# Fitting an antibody to Lin-28 homolog B

Lin-28 homolog B is an RNA-binding protein that regulates let-7 microRNAs. The site considered here combines strands bearing aromatic side chains with loops rich in lysine and arginine.

Target sequence: VLILSTAFFYVVCTCDEEPFEPILAGSGYCKWFNVRMGFGFISMTSSEGKPVDPPLDVFVHQSKLVMEGFRSLREGEQVEFTFKRSSKGLESLRVTGPGGGPCSGSDRRPKGKAPPLKHHFKGIIDHH

Starting antibody variable domains: VH: EVQLQESGPSLVKPSQTLSLTCSVTGDSWIFGFLSWIRKFPGNKLEYMGYIFYNDDDDYHPSLKSRISITRDTSKNQHYLQLSSVTTEDTATYYCANLQEDYWGEGTLVTVSA VL: DIVLTQSPATLSVTPGDSVSLSCRASQSVYDDLHWYQQKSHESPRLLIKYANIRASGIPSRFSGSGSGTDFTLSINSVETEDFGMYFCQQDDGDHLTFGGGTKLEIK

In silico complex, binder last:
Amino acid sequence: VLILSTAFFYVVCTCDEEPFEPILAGSGYCKWFNVRMGFGFISMTSSEGKPVDPPLDVFVHQSKLVMEGFRSLREGEQVEFTFKRSSKGLESLRVTGPGGGPCSGSDRRPKGKAPPLKHHFKGIIDHH
Amino acid sequence: EVQLQESGPSLVKPSQTLSLTCSVTGDSWIFGFLSWIRKFPGNKLEYMGYIFYNDDDDYHPSLKSRISITRDTSKNQHYLQLSSVTTEDTATYYCANLQEDYWGEGTLVTVSA
Amino acid sequence: DIVLTQSPATLSVTPGDSVSLSCRASQSVYDDLHWYQQKSHESPRLLIKYANIRASGIPSRFSGSGSGTDFTLSINSVETEDFGMYFCQQDDGDHLTFGGGTKLEIK
């Protein structure tokens, strides 16, 4: 009996996935990013150094952006990133500008209300 | 290219539940942001609600007690359910991704006794 | 909810005329105001995003201006394909709302 598996009992309960999902490297550009909602998509044009044609959409959440200050992307901004396949599609894990530098980001700022803390119905899966 | 298509009954009786499906074809955007919008007779548009990439949803307060927006990513389908309909729910219903300006063709639903 | 009031409700014009459509918000939406066109028997189509940025593929005769509470959609030299409904839409508040629409019709 592996005691380690009990410590992560249902943190890793994904019934439909095999254990291994490789982490890959890609590059492309910001397709769009909604600063109010804090997410968007990257159009990936290269994966593991090979062209991707047509580009594939890769989900990006602001928490994965490497930059100072307000985390966002500008439409068309060039990015490099790591990603994996999840049950919902391709998902970025760490996003930088070219050469591993910080992302440039958008000049837009959320005005008025911020939606990310409005997930009041998440109490059943809330880990805070 | 992405296409959205609404489907479901065109006639629903008062007090029943209206159920519509939005089928997505073309490029997959499983993490997408999908909204439901309706257009009433007289050309008034109402934003009904959306579902987030993580299956969180949010609804217009006037509909909150009777609306459900869900999806099935394995089928590339999104669903609208509106319970306890009245004739005031007669409208053309659209599914849309407002970020990329993709709209379905719309489906007219008439609520009539 | 933020109420968007569009005026006039109807504009009757001849092709070639230049027109302005007004949208007034009940409170500041900053520049989070967008314009849609809907022609008869078609789905809505984004024209202007963030008050003054034309969406991809939109002819240059369309332009937007304004910020805060007062916004204008301008159509320079109306074409016959421009007749239909025009809606403003905001996404700054808790919930997206649309204006009541302006019908652009042939005189």

Every structure and outcome here is computed by a model, and no binding has been measured. Antibody residues are marked heavy or light, and all others are the target's. Numbering is sequential along each chain. Each round is compared with the current lead, initially the starting antibody.

## Round 1

What do heavy Gly32Tyr, heavy Phe52Lys and light Tyr50Asn do together? The glycine has no stable contact, the phenylalanine lies against the target's Met37 and Phe39, and light Tyr50 meets Arg108.

Prediction: The design ranks higher and becomes the current lead. Heavy Tyr32 rests on Lys88, heavy Lys52 makes no lasting contact, and light Asn50 only grazes Arg108. The antibody shifts, separating heavy Arg71 from the similarly charged Lys88. That relief and the new packing may both help.

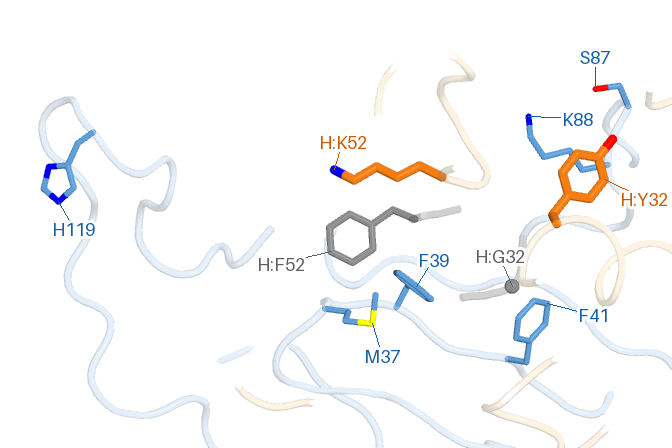
Heavy Phe52Lys and Gly32Tyr near Met37, Phe39 and Lys88, with old side chains gray, new ones orange and target residues blue. In every panel, a dashed line is a polar contact in that particular model; a bond that most other predictions lack is treated as absent in the text.

## Round 2

How about heavy Glu100Met with light Asp92Tyr? The glutamate forms a salt bridge with Lys31 and a hydrogen bond with Trp32, though it sits near the negative Asp57. The light aspartate brushes Arg36.

Prediction: Computed binding goes down sharply, and the model cannot place the antibody reliably. Losing the glutamate's bonds is a plausible cause.

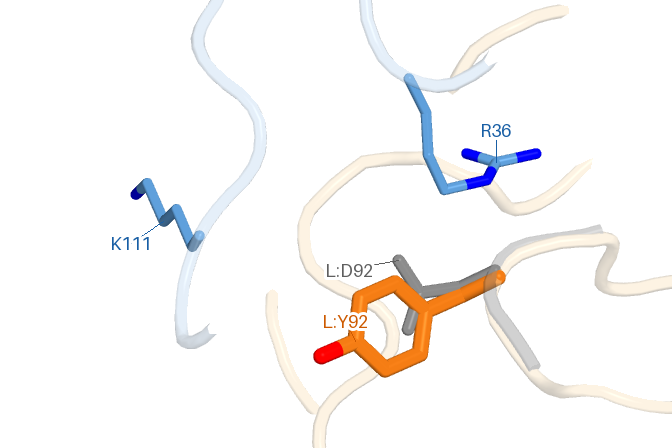
Light Asp92Tyr overlaid on the earlier pose, beside Arg36 and Lys111.

## Round 3

What follows from heavy Ser28Trp, Tyr53Phe and Glu100Asn? The serine hydrogen-bonds to Lys88's backbone, the tyrosine touches Phe39, Phe59 and Lys88, and the glutamate holds Lys31 and Trp32.

Prediction: The effect is strongly negative. With no dependable structure, the three swaps cannot be untangled.

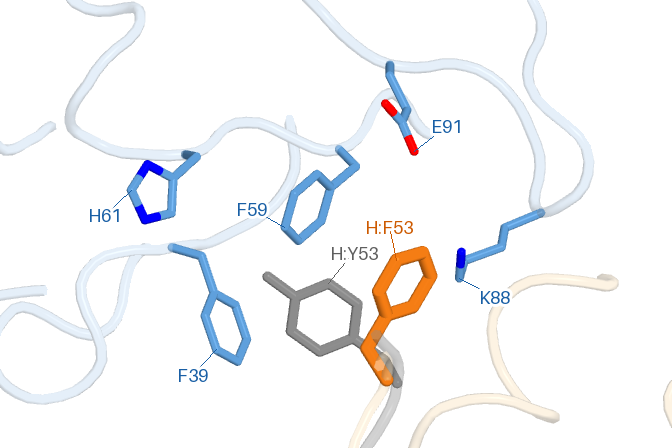
Heavy Tyr53Phe overlaid on the earlier pose, near Phe39, Phe59 and Lys88.

## Round 4

How do heavy Tyr53Leu and Asn54Gln fare? The tyrosine sits against Phe39, Phe59 and Lys88, while the asparagine just reaches Lys88.

Prediction: This pair ranks far lower, and its placement is uncertain. Leucine may be a poor substitute for a flat ring among the target's aromatics, though the glutamine could also contribute.

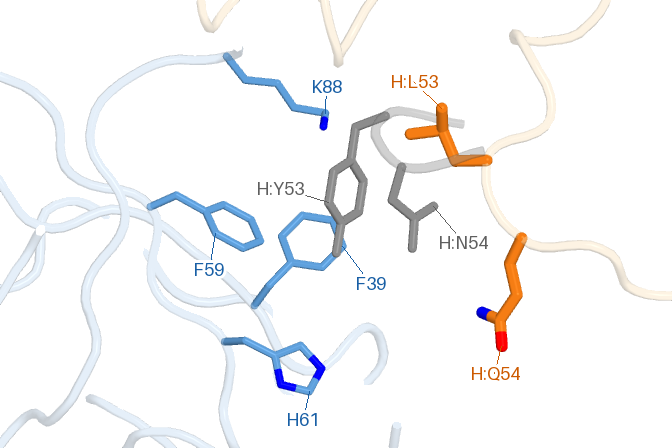
Heavy Tyr53Leu and Asn54Gln on the earlier pose, with Phe39, Phe59 and Lys88.

## Round 5

What does heavy Glu100Asp do alone? It shortens the acid that binds Lys31 and Trp32.

Prediction: Computed binding is about unchanged, and the current lead keeps glutamate. Aspartate retains the Lys31 salt bridge but loses the Trp32 hydrogen bond, suggesting that the charge matters more.

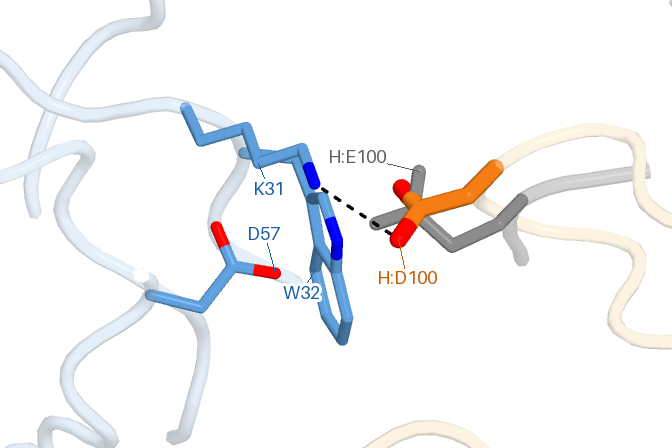
Heavy Glu100Asp with Lys31, Trp32 and Asp57.

## Round 6

What about heavy Tyr32Asp with light Asn50Ala and Asp91Gly? The tyrosine leans on Lys88, the asparagine skims Arg108, and light Asp91 holds Arg36 through a salt bridge and a backbone hydrogen bond.

Prediction: The variant is much less likely to bind, by the model. In a shifted pose, heavy Asp32 gains a salt bridge to Lys88, light Ala50 has no stable partner, and light Gly91 keeps only the backbone bond. The new charge pair apparently cannot offset the other changes.

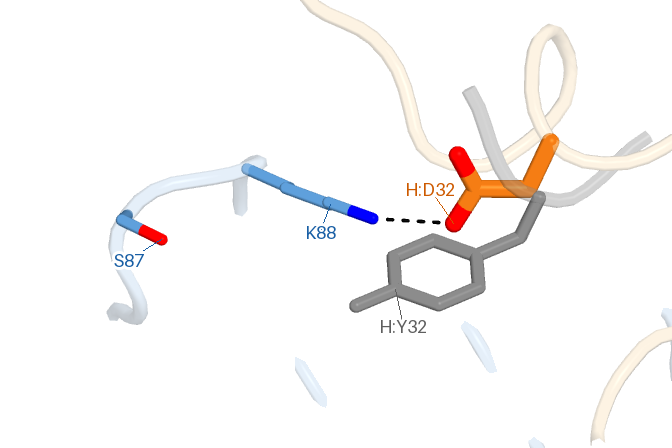
Heavy Tyr32Asp beside Ser87 and Lys88.

## Round 7

What happens with light Asn50Tyr? It restores the starting residue where asparagine hardly reaches Arg108.

Prediction: The effect is positive, and the swap is kept. The ring lies against Arg108, probably offering a broader surface for arginine's flat charged group, although light Asp32 loses its salt bridge there. Round 1's gain therefore appears to come from its heavy-chain pair.

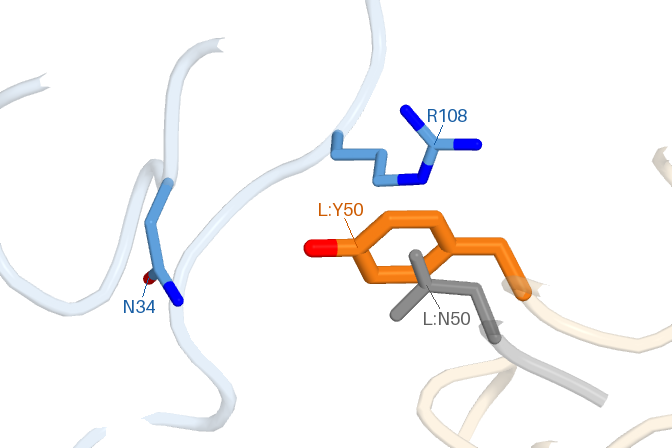
Light Asn50Tyr with Asn34 and Arg108.

## Round 8

Where do heavy Asp27Pro, Lys52Ala and Asp56Leu take the design? Heavy Asp27 sits near the like-charged Asp57, and the other two make no regular contact.

Prediction: It ranks far lower. Heavy Ala52 meets Phe39 and heavy Leu56 meets Leu117, but the antibody moves. Heavy Trp29 loses its hydrogen bond to Leu90's backbone and heavy Phe33 leaves Phe41, losses that may outweigh the gains.

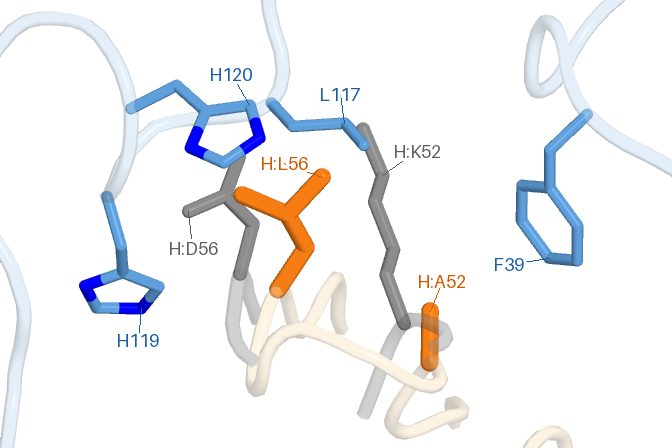
Heavy Asp56Leu and Lys52Ala near Phe39 and Leu117, with the old antibody overlaid on the new pose.

## Round 9

What is the effect of heavy Asn54His? In the current lead, this asparagine has no consistent target partner.

Prediction: Computed binding falls steeply. The histidine meets His61, the pose changes, and light Asp92 loses its packing against Lys111. Accommodating the larger side chain may disturb the fit elsewhere.

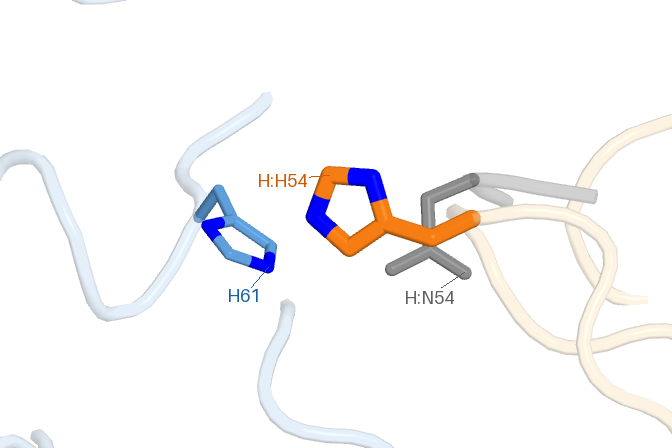
Heavy Asn54His beside His61, with the old antibody overlaid on the new pose.

## Round 10

How do heavy Leu98Ile and light Asp92Tyr perform? The leucine lacks a stable contact, while the aspartate lies against Lys111 and forms a salt bridge with it.

Prediction: Computed binding goes up, and both swaps carry forward. Light Tyr92 covers Pro110 and Lys111, and light Asp91 gains a hydrogen bond to Asn34. Heavy Ile98 still has no steady partner, making the tyrosine the likelier, though unproven, contributor. This also casts suspicion on heavy Glu100Met in round 2.

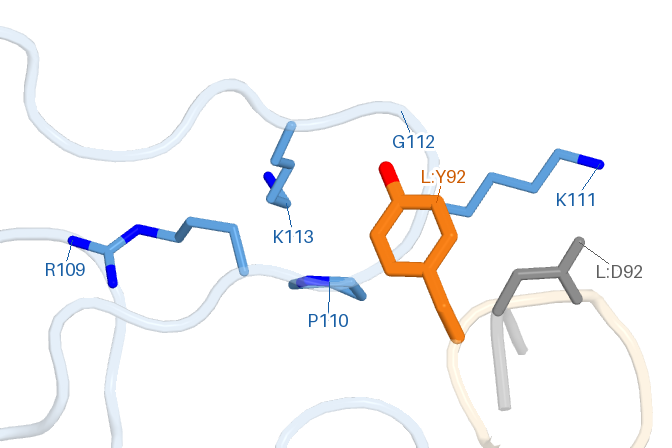
Light Asp92Tyr beside Pro110 and Lys111.

## Round 11

What comes of light Asp32Phe, Tyr92Trp and Gly93Glu? The aspartate now has no lasting contact, the tyrosine covers Pro110 and Lys111, and the glycine brushes Arg36 and Lys111.

Prediction: The trio ranks higher and joins the current lead. Light Phe32 nestles against Val35, Arg108 and Arg109, light Trp92 extends its coverage to Ala114, and light Glu93 pairs with Lys111. Arg36's salt bridge passes from light Asp91 to light Asp94, and the Asn34 bond is lost. Rings with neighboring acids seem to suit these basic loops.

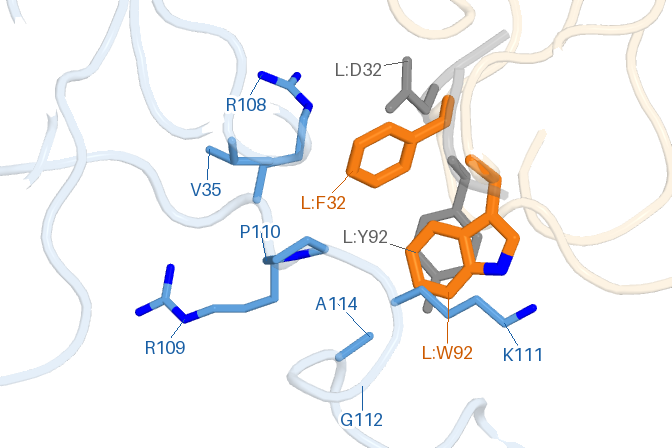
Light Tyr92Trp and Asp32Phe with Val35, Arg108, Pro110, Lys111 and Ala114.

## Round 12

What if heavy Asn54His accompanies light Tyr30Ala and Tyr50Lys? The asparagine has no regular partner. Light Tyr30 touches Ala114 and Leu117 and hydrogen-bonds to Pro115's backbone, while light Tyr50 rests on Arg108.

Prediction: Binding is far less likely, by the model, and no reliable arrangement emerges. Removing two rings may hurt, but the histidine was already damaging alone.

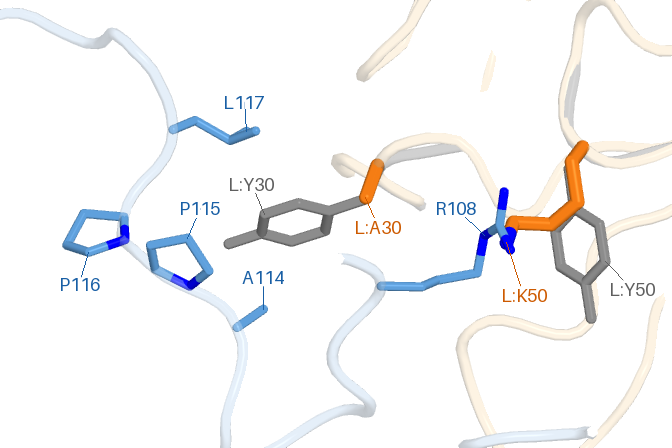
Light Tyr30Ala and Tyr50Lys on the earlier pose, with Arg108, Ala114, Pro115 and Leu117.

## Round 13

How does heavy Glu100Leu combine with light Ile53Thr and Trp92Asp? The glutamate engages Lys31 and Trp32, the isoleucine grazes Arg108, and the tryptophan spans Pro110, Lys111 and Ala114.

Prediction: The effect is large and negative. The antibody repositions, heavy Leu100 and light Thr53 hold no contacts, and light Asp92 merely skims Arg36. Giving up an anchor on each chain probably explains the drop.

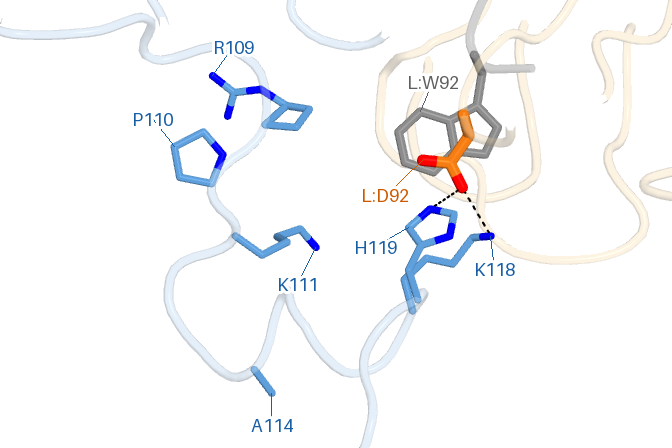
Light Trp92Asp with Pro110, Lys111 and Ala114.

## Round 14

What do light Asp31His, Phe32Ser and Glu93Gln bring? The acids form salt bridges with Arg108 and Lys111 respectively, and the phenylalanine contacts Val35, Arg108 and Arg109.

Prediction: The design ranks much lower, with no trustworthy pose to inspect. Removing two negative charges and a ring plausibly spoils the match to the basic loop.

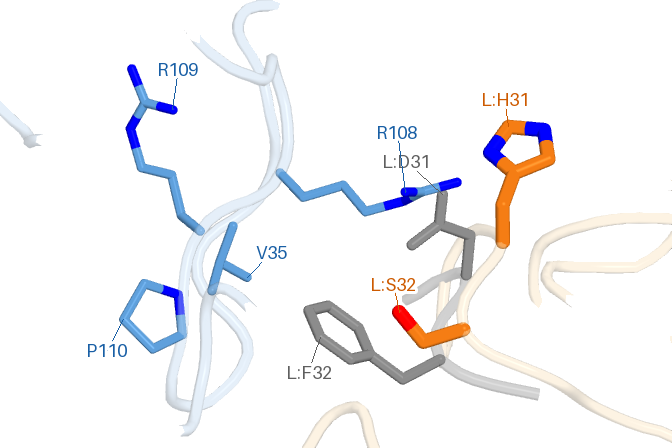
Light Phe32Ser and Asp31His with Val35, Arg108 and Arg109.

## Round 15

How about light Tyr30Arg and Asp91Asn? The tyrosine lies along Ala114, Pro115 and Leu117, and the aspartate makes a backbone hydrogen bond with Arg36.

Prediction: Computed binding drops a long way, leaving the pose unresolved. Both swaps make the antibody more positive near basic target loops, which may add to the cost of losing the ring.

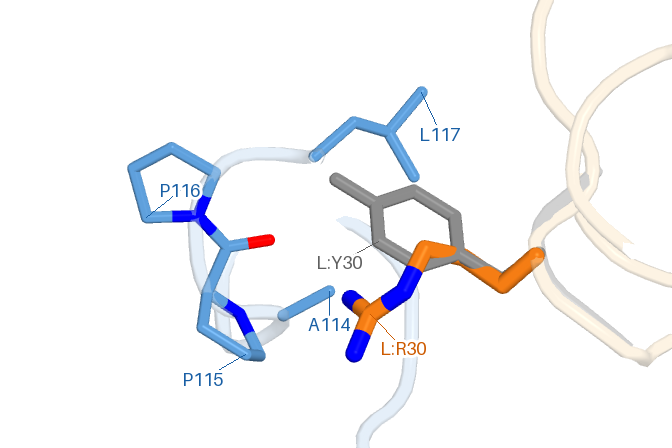
Light Tyr30Arg on the earlier pose, with Ala114, Pro115 and Leu117.

## What this target wants

The best design is the one from round 11, which ranks far higher than the start. It carries heavy Gly32Tyr, Phe52Lys and Leu98Ile, plus light Asp32Phe, Asp92Trp and Gly93Glu, and its interface is modelled with confidence.

Final sequences: VH: EVQLQESGPSLVKPSQTLSLTCSVTGDSWIFYFLSWIRKFPGNKLEYMGYIKYNDDDDYHPSLKSRISITRDTSKNQHYLQLSSVTTEDTATYYCANIQEDYWGEGTLVTVSA VL: DIVLTQSPATLSVTPGDSVSLSCRASQSVYDFLHWYQQKSHESPRLLIKYANIRASGIPSRFSGSGSGTDFTLSINSVETEDFGMYFCQQDWEDHLTFGGGTKLEIK

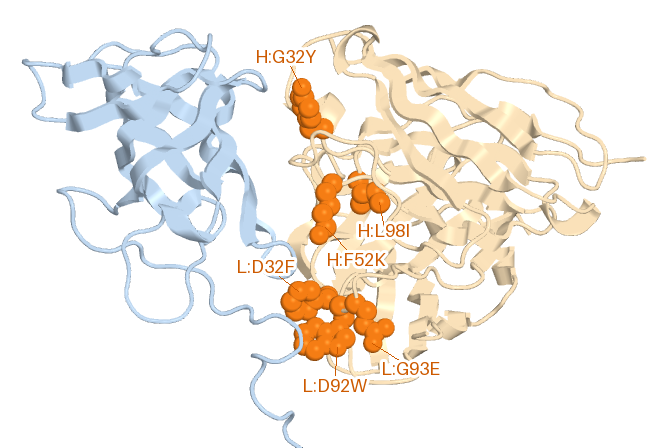
The final complex, with the target pale blue, the antibody pale orange and side chains that differ from the start as orange spheres.

On the heavy chain, the predictions favor aromatics: heavy Trp29, Phe33 and Tyr53 cover the target's patch of Phe39, Phe41 and Phe59, and heavy Tyr32 meets Lys88. They also favor an acid at heavy 100, facing Lys31, where glutamate and aspartate do about equally well.

On the light chain, they favor rings at 30, 32, 50 and 92 along the target loop from Arg108 to Leu117. Acids at light 31, 93 and 94 pair with Arg108, Lys111 and Arg36, and light Lys49 pairs with Glu75.

The predictions argue against histidine at heavy 54 and against combinations that strip out these rings or acids, though grouped swaps leave individual blame uncertain. A new contact is worth judging by what the rest of the interface loses.